Student: What surface of the target does the binder cover?

Tutor: A helical face of a four helix bundle protein from Gemmatimonas, with hydrophobic patches bordered by charged side chains. Every structure and effect on binding discussed here comes from a prediction, not a laboratory measurement.

Student: Here is the target, possibly one domain of that protein: MAHNPQKLEVVRRAFALAVTVHRLADEYTAAMARVSPGMRAQLLRAVDSMALNLTEGAGCESPTKTATFCTTAIGSCNEVELQLRLASALEVLPPTKDYITDEVIEVRRLIYGFRKYVLSHPPITPTPGPASQ

And here is the starting design, an 85-residue minibinder: MSVAERLRAVYELAKRVYERGDYTFENLVLIHADILDAFFHAVEVTPEEDLKELKATFKELKRLLAAGDFEGLLRALAELIERFE

In silico complex, binder last:
Amino acid sequence: MAHNPQKLEVVRRAFALAVTVHRLADEYTAAMARVSPGMRAQLLRAVDSMALNLTEGAGCESPTKTATFCTTAIGSCNEVELQLRLASALEVLPPTKDYITDEVIEVRRLIYGFRKYVLSHPPITPTPGPASQ
Amino acid sequence: MSVAERLRAVYELAKRVYERGDYTFENLVLIHADILDAFFHAVEVTPEEDLKELKATFKELKRLLAAGDFEGLLRALAELIERFE
């Protein structure tokens, strides 16, 4: 559990991105289905995975567990980016939606920065019990 | 919904959160998502030569939200609304 505002900010940013991608997928459901029947489901699975893994990582007190969840979330961001670029190339999405891909890239950078911070600032090992209560 | 209408909705949500002090995770996520939606729609109606400035303006809105500067956020939203009316 983290009360660090910056941990909460990266999680908030990831969830806001997930909401936005869900809204986009809803708007373009028919276009996605015509071009690639699984596109919508694959995109939404990837963005949900990003948000959920980041949330789990932010809730961990183990730096190595946090870093593992962040790495998975970064991989999910890569998949979201690929799917959005594919949708654009297949003309499912208009070019003006490329700015959603830019937001994915920004969120990925924030997740990477959070992972790097956690690995550089391991917690002080407390007397057993107090920090985990 | 027009860009201006989207921005007014963001403004009203942010104002309610600010006035009530209701800075829940859910409210902050919704404000951010609504800012993103307004931006993506603004891109559709903004000439290409103005897109760099538009991106910078929306980046500032995101920065103000992240900093918890709701007074700054509300001022910036009000100015931006006038731009799209």
């Amino acid at each position: 559990m983290a009360h660090n505002p910056q941990k909460l900010e990266v999680v908030r940013r990831a969830f806001a991105l997930a909401v936005t991608v869900h809204r986009l997928a809803d708007e373009y459901t028919a276009a996605m289905a015509r071009v690639s029947p699984g596109m919508r489901a694959q995109l939404l699975r990837a963005v949900d995975s990003m948000a959920l893994n980041l949330t789990e990582g932010a809730g961990c007190e183990s730096p190595t567990k946090t870093a593992t969840f962040c790495t998975t979330a970064i991989g999910s961001c890569n998949e979201v980016e690929l799917q959005l670029r594919l949708a654009s190339a297949l003309e499912v999405l208009p070019p003006t939606k490329d700015y959603i891909t830019d937001e994915v890239i920004e969120v990925r950078r924030l997740i990477y920065g959070f992972r790097k911070y956690v690995l550089s600032h391991p917690p002080i090992t407390p007397t057993p019990g107090p920090a985990s209560q | 919904m027009s860009v201006a209408e989207r921005l007014r909705a963001v403004y009203e949500l942010a104002k309610r959160v600010y006035e009530r002090g209701d800075y829940t995770f859910e409210n902050l996520v919704l404000i951010h998502a609504d800012i993103l939606d307004a931006f993506f729609h603004a891109v559709e109606v903004t000439p290409e030569e103005d897109l760099k400035e538009l991106k910078a303006t929306f980046k500032e809105l995101k920065r103000l939200l992240a900093a918890g500067d709701f007074e700054g956020l509300l001022r910036a939203l009000a100015e931006l609304i006038e731009r799209f009316e």

How do they meet?

Tutor: The binder's second helix runs from the target's R12 and F15, past T20 and R23, to Y99, with its third helix alongside. Edits are always in the binder, and the residues they contact are the target's. Each trial is compared with the template, the best design so far.

Student: Trial 1 edits helix 2: F to T at position 25, V to Y at 29, L to T at 36 and V to N at 43. The old residues lie against V11, R12, F15, A16, T20, T96, Y99 and E103. What happens?

Tutor: Binding is predicted to weaken greatly, and the model cannot place the binder reliably. Disturbing hydrophobic packing all along the helix is a plausible cause, though no single edit can be blamed.

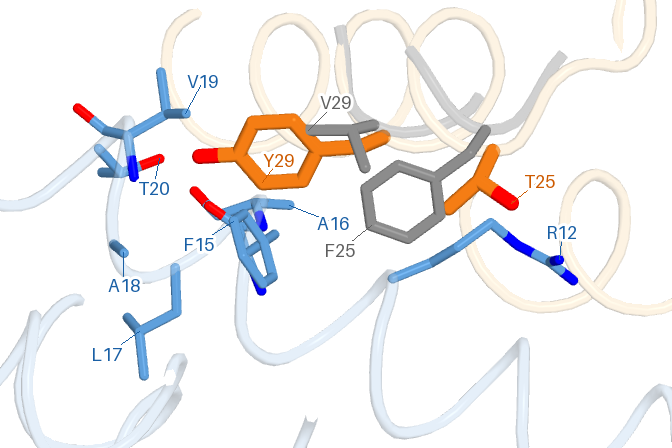
F to T at 25 and V to Y at 29 on the earlier pose near R12, F15 and A16, with old side chains gray, new ones orange and target residues blue. Here and below, any dashes link polar atoms that lie close in one sampled model; only those that persist from model to model count as bonds in the text.

Student: Trial 2 is L to N at position 36, where leucine rests on T20 and E103.

Tutor: This design is less likely to bind, by the model. Asparagine only grazes A16, T20 and E103, apparently giving up packing without finding a polar partner.

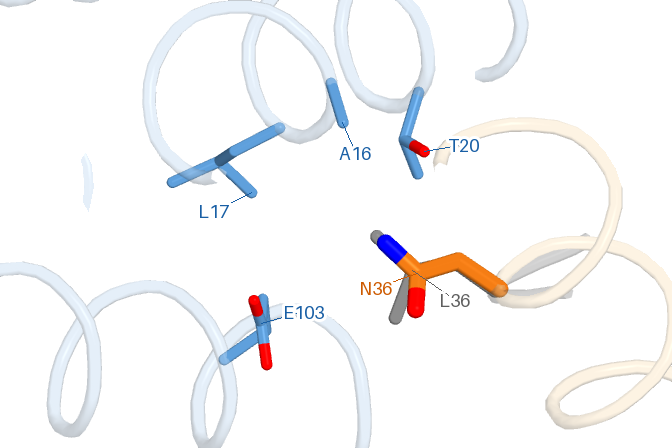
L to N at 36, beside the target's A16, T20 and E103.

Student: Trial 3 pairs V to A at position 29 with H to Y at 32. Valine contacts R12, F15 and A16; histidine contacts A16 and hydrogen-bonds to R13.

Tutor: Predicted binding weakens sharply. Alanine retains only F15, and tyrosine packs without the hydrogen bond. The binder's L36 also loses T20, and its D37 loses a salt bridge to R23, suggesting the helix sits differently.

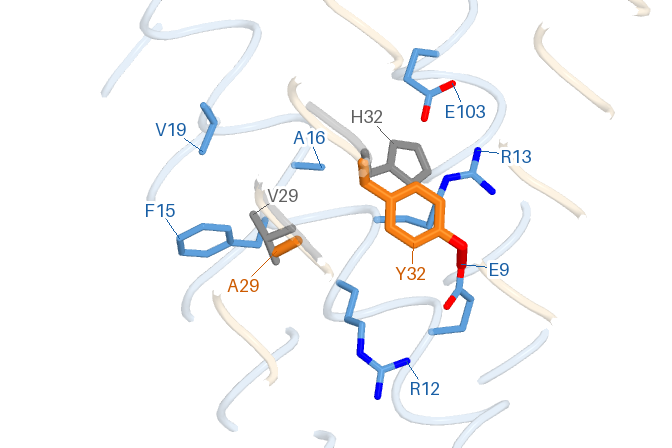
H to Y at 32 and V to A at 29, near the target's R12, R13, F15 and A16.

Student: Trial 4 moves to helix 3, with K to R at position 55 and A to G at 66. Lysine leans on Y99, alanine on E9.

Tutor: The pair is predicted to strengthen binding and enters the template. Arginine keeps Y99 and adds a salt bridge to D102, while glycine just brushes E9 and R12. Either edit could be responsible.

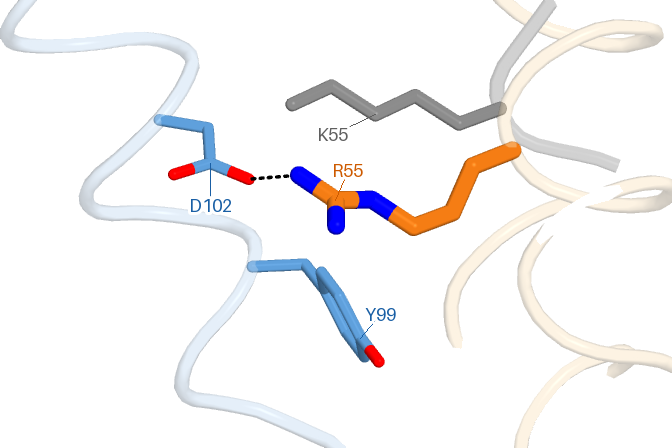
K to R at 55, with the target's Y99 and D102.

Student: Trial 5 tries L to N at position 36 on this template, whose leucine still meets T20 and E103.

Tutor: By the model, it is far less likely to bind. Asparagine again makes only glancing contact, so lost packing probably matters, though the contacts don't explain the larger penalty.

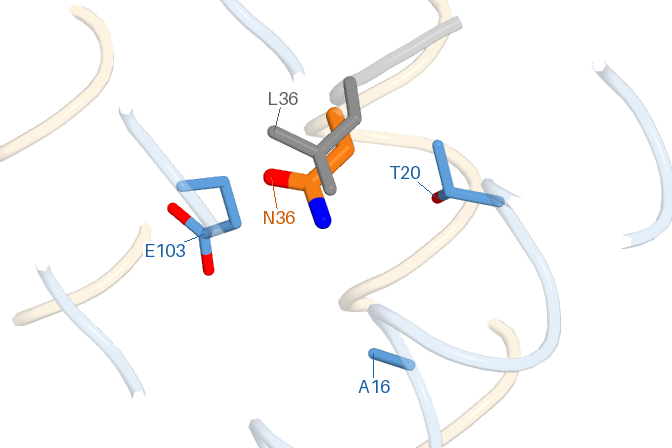
L to N at 36, among the target's A16, T20 and E103.

Student: Trial 6 is R to N at position 55, replacing the residue that touches Y99 and pairs with D102.

Tutor: Predicted binding is about unchanged, and the template stays. Asparagine has no lasting contact with the target, so that salt bridge appears dispensable.

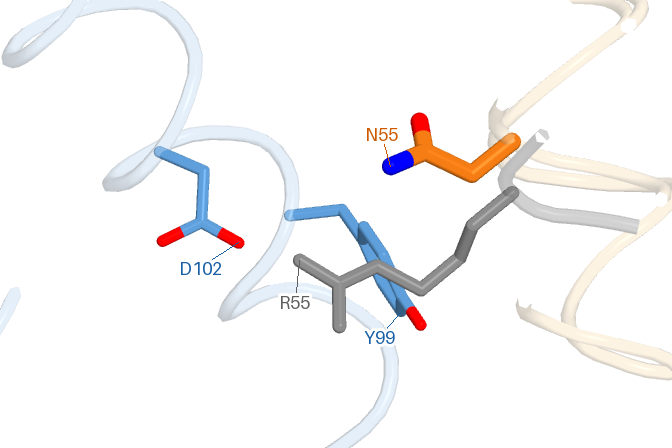
R to N at 55, near the target's Y99 and D102.

Student: What about trial 7, F to E at position 25? That ring sits against V11, R12 and F15.

Tutor: The edit is predicted to weaken binding. Glutamate merely skims R12, and a charged side chain probably cannot replace the ring's cover of that largely hydrophobic patch.

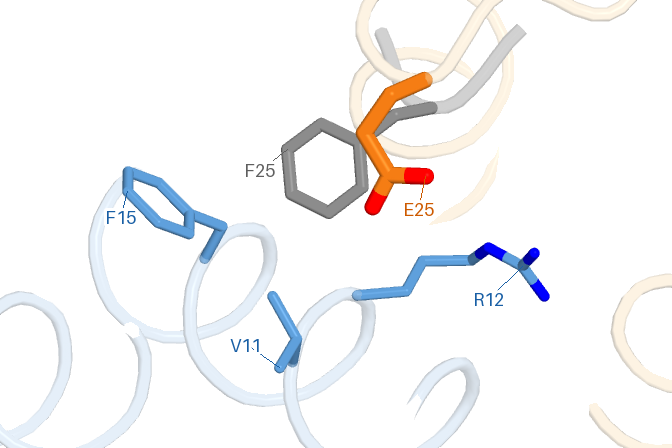
F to E at 25, with the target's V11, R12 and F15.

Student: Trial 8 combines L to E at position 36 with F to A at 39. Leucine touches T20 and E103, phenylalanine Y99.

Tutor: The model makes this much less likely to bind and finds no dependable arrangement. Glutamate might repel E103, and alanine removes a ring from Y99, but their effects cannot be separated.

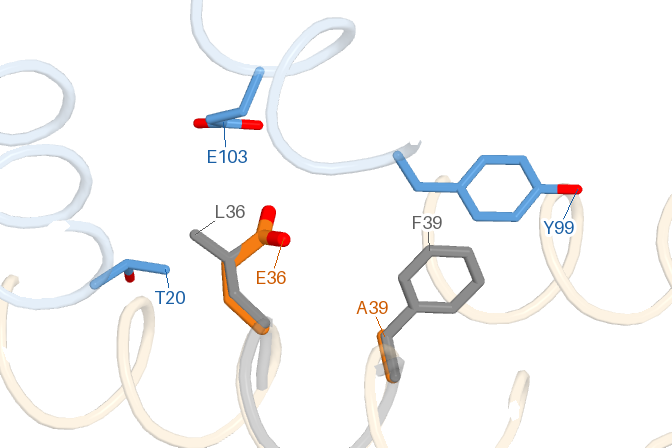
L to E at 36 and F to A at 39 on the earlier pose, near the target's T20, Y99 and E103.

Student: Trial 9 is H to N at position 32. In this template, histidine lies on R13 and A16 and hydrogen-bonds to E103.

Tutor: A large weakening is predicted, with the binder's placement left uncertain. Asparagine can hydrogen-bond too, so histidine's particular shape and reach may be what counts.

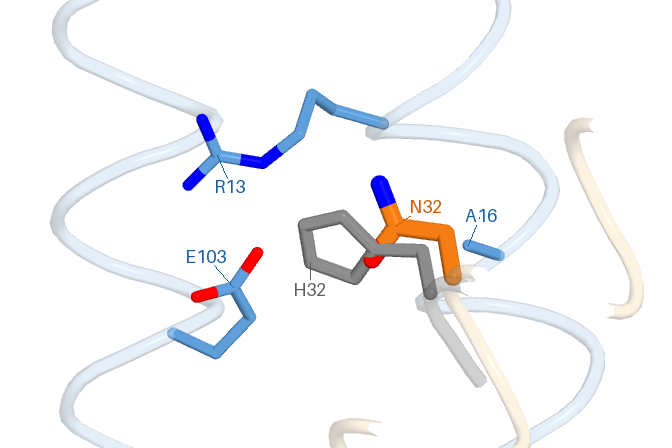
H to N at 32, near the target's R13, A16 and E103.

Student: Trial 10 brings L to N at position 36, F to I at 40, V to P at 43 and E to D at 44. Leucine contacts T20 and E103; phenylalanine T20, Y99 and I100; valine T96 and Y99; glutamate T96 and K97.

Tutor: Together they are predicted to strengthen binding, and all join the template. Asparagine now hydrogen-bonds to T20, isoleucine covers Y99 and I100, and proline keeps valine's partners. Aspartate retains the K97 salt bridge and hydrogen-bonds to T96, while the binder's H41 gains a hydrogen bond to E27. Perhaps the smaller neighbors let asparagine settle where it could not alone.

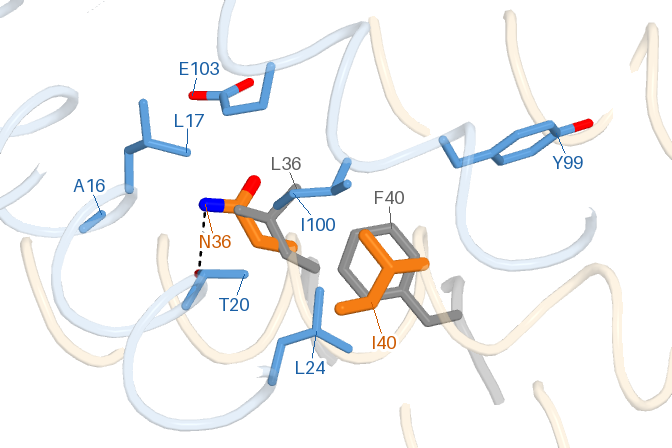
F to I at 40 and L to N at 36, near the target's T20, Y99, I100 and E103.

Student: Trial 11 is L to Q at position 51, a helix 3 residue that hardly reaches Y99.

Tutor: Binding is predicted to weaken. Glutamine hydrogen-bonds to Y99, but the binder's I40 loses Y99, its N36 loses E103 and its H41 loses E27. The new bond may come at the expense of helix 2's fit.

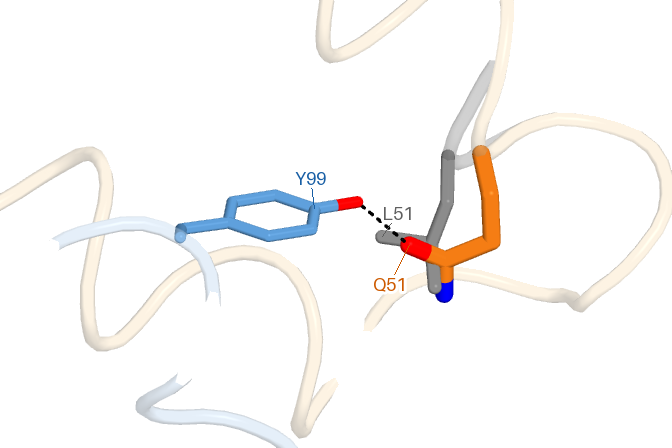
L to Q at 51, beside the target's Y99.

Student: Trial 12 is D to W at position 37, where aspartate forms a salt bridge with R23.

Tutor: This one is more likely to bind, by the model, and becomes the template. Tryptophan hydrogen-bonds to E27, and the binder's F25 gains Q6. The long side chain's reach to E27 may outweigh both the lost bridge and the binder's R6 now approaching the similarly charged R23.

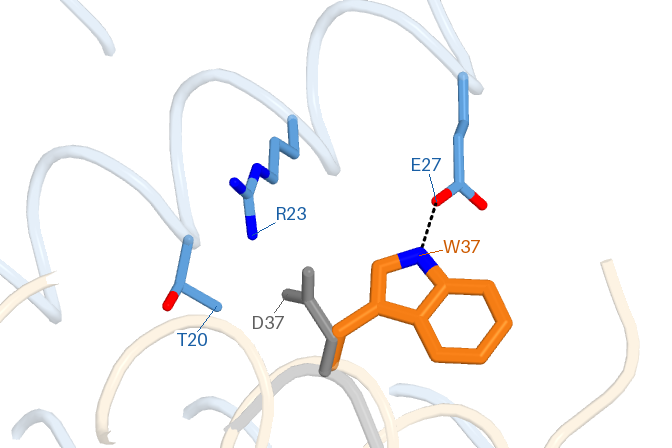
D to W at 37, with the target's T20, R23 and E27.

Student: Trial 13 has D to A at position 44 and K to N at 62. Aspartate bonds with T96 and K97; lysine pairs with E103 but lies near positive R13.

Tutor: The prediction is weaker binding. Both replacements scarcely reach the target, so losing the salt bridges likely costs more than easing the repulsion gains.

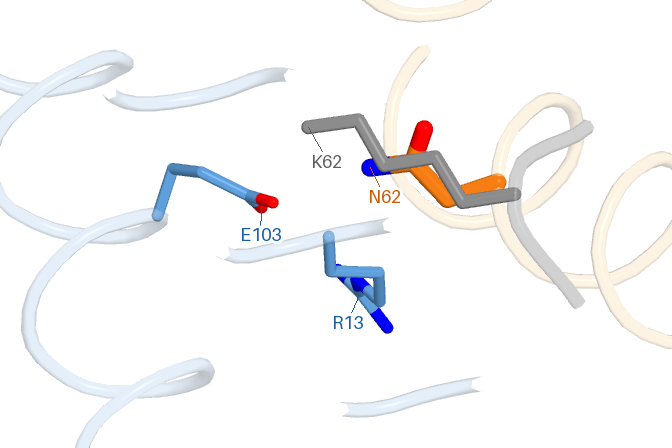
K to N at 62, near the target's R13 and E103.

Student: Trial 14 makes R to E at position 6, F to Y at 25, F to Q at 39 and K to I at 62. Beforehand, position 6 is near R23, 25 contacts Q6, V11, R12 and F15, 39 contacts Y99 and D102, and 62 pairs with E103.

Tutor: These are predicted to weaken binding substantially. Tyrosine keeps only V11, hydrogen-bonding to its backbone; glutamine keeps only Y99; the other two make no stable contact. The combined losses probably explain it.

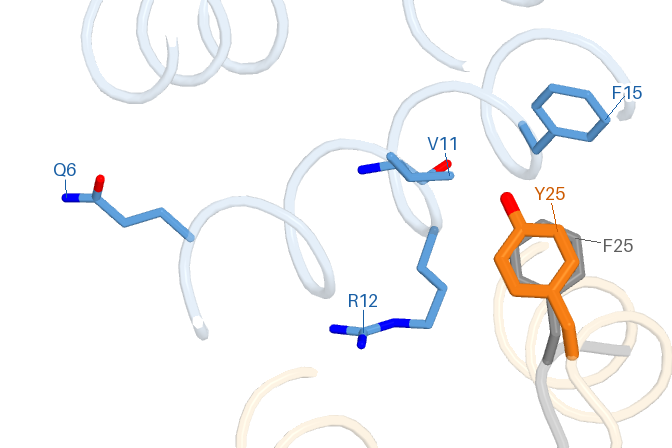
F to Y at 25, with the target's Q6, V11, R12 and F15.

Student: Trial 15 is I to V at position 40, which rests on Y99 and I100.

Tutor: The model sees no real change in binding, so isoleucine stays. Valine keeps I100 and trades Y99 for K97, apparently an even exchange.

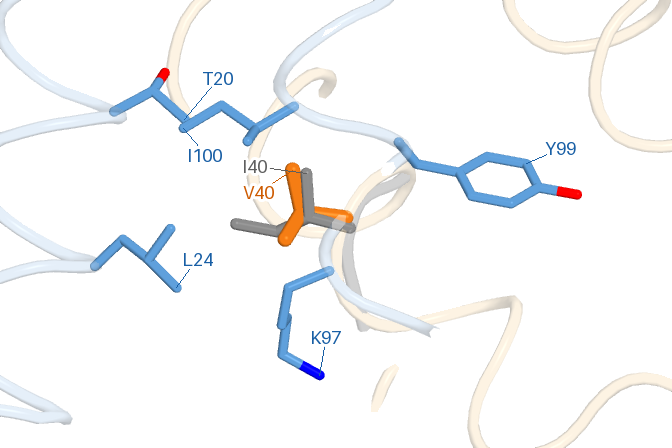
I to V at 40, near the target's K97, Y99 and I100.

Student: Trial 16 joins F to E at position 25 with N to G at 36. The ring spans Q6, V11, R12 and F15; asparagine hydrogen-bonds to T20 and touches E103.

Tutor: By the model, the result is less likely to bind. Glutamate forms a salt bridge with R12, but that seemingly cannot repay the lost ring packing and glycine's faint contact with T20.

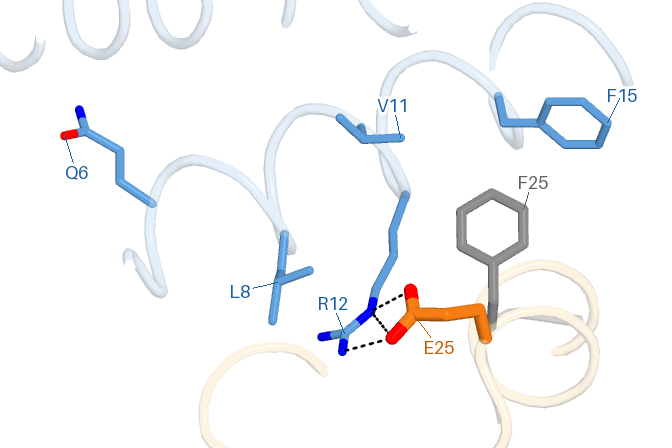
F to E at 25, near the target's Q6, V11, R12 and F15.

Student: Trial 17 is L to A at position 54, on helix 3 at the fringe of Y99.

Tutor: Binding is predicted to stay much the same, and the template is kept. Alanine makes no regular contact, but there was probably little to lose.

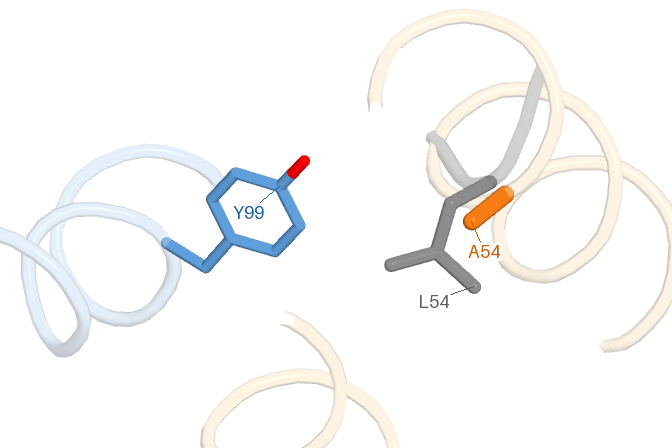
L to A at 54, near the target's Y99.

Student: Trial 18 makes F to V at position 25, L to V at 54, R to V at 55 and K to E at 62. These replace the ring on the F15 patch, a marginal Y99 contact, and the partners of D102 and E103.

Tutor: Much weaker binding is predicted. Valine 25 only brushes L8 and V11, 54 is out of contact, 55 keeps Y99, and glutamate puts negative charge beside E103. Since 54 and 55 tolerated other edits, 25 and 62 are the likelier causes.

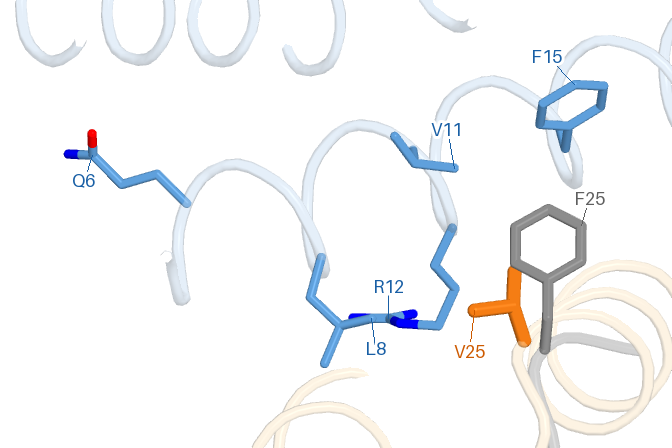
F to V at 25, with the target's L8, V11, R12 and F15.

Student: Trial 19 is D to N at position 34, where helix 2 forms a salt bridge with R23.

Tutor: The design is far less likely to bind, by the model, which settles on no trustworthy complex. Asparagine is similar in size but neutral, so the charge facing R23 appears important.

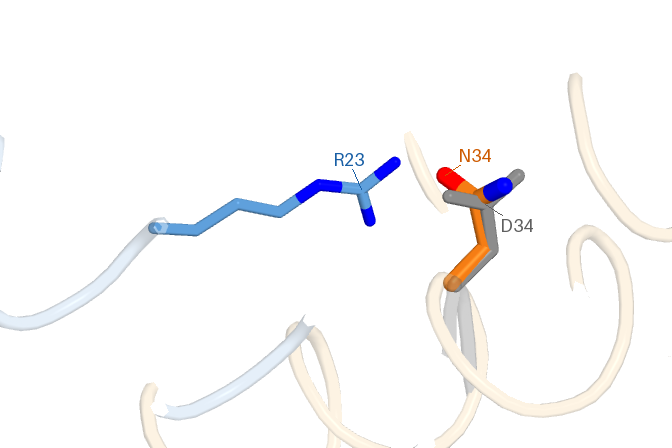
D to N at 34 on the earlier pose, beside the target's R23.

Student: Which design is best overall?

Tutor: The template from trial 12, carrying the edits of trials 4, 10 and 12. Its interface is modelled with confidence, and it is predicted to bind far more strongly than the start.

Its sequence is: MSVAERLRAVYELAKRVYERGDYTFENLVLIHADINWAFIHAPDVTPEEDLKELRATFKELKRLLGAGDFEGLLRALAELIERFE

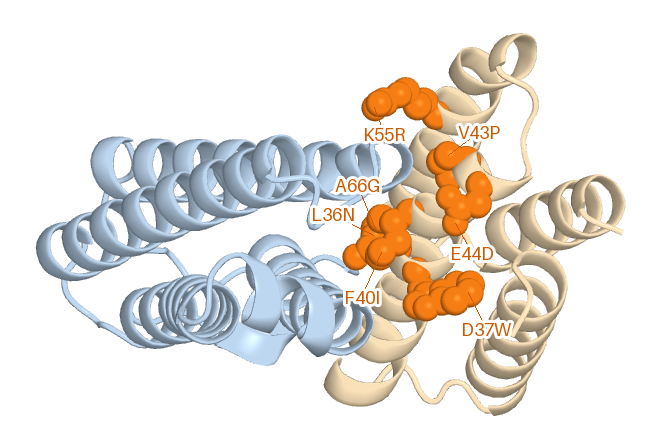
The final complex, with the target pale blue, the binder pale orange and side chains that differ from the start as orange spheres.

Student: So what does this target want from a binder?

Tutor: The predictions favor an interface carried by helix 2: phenylalanine at 25 against V11, R12 and F15, histidine at 32 by R13 and E103, negative charge at 34 facing R23, and tryptophan at 37 reaching E27. Asparagine at 36 is favored only alongside the edits at 40, 43 and 44; otherwise leucine does better. Isoleucine or valine suits 40, while 54 and 55 seem tolerant.

On weaker evidence, from combined edits, they favor valine at 29, phenylalanine at 39, an acid at 44 for K97 and lysine at 62 for E103. They argue against glutamine at 51, acids beside E103, neutralizing 34, and trading the rings at 25 or 32 for smaller polar side chains.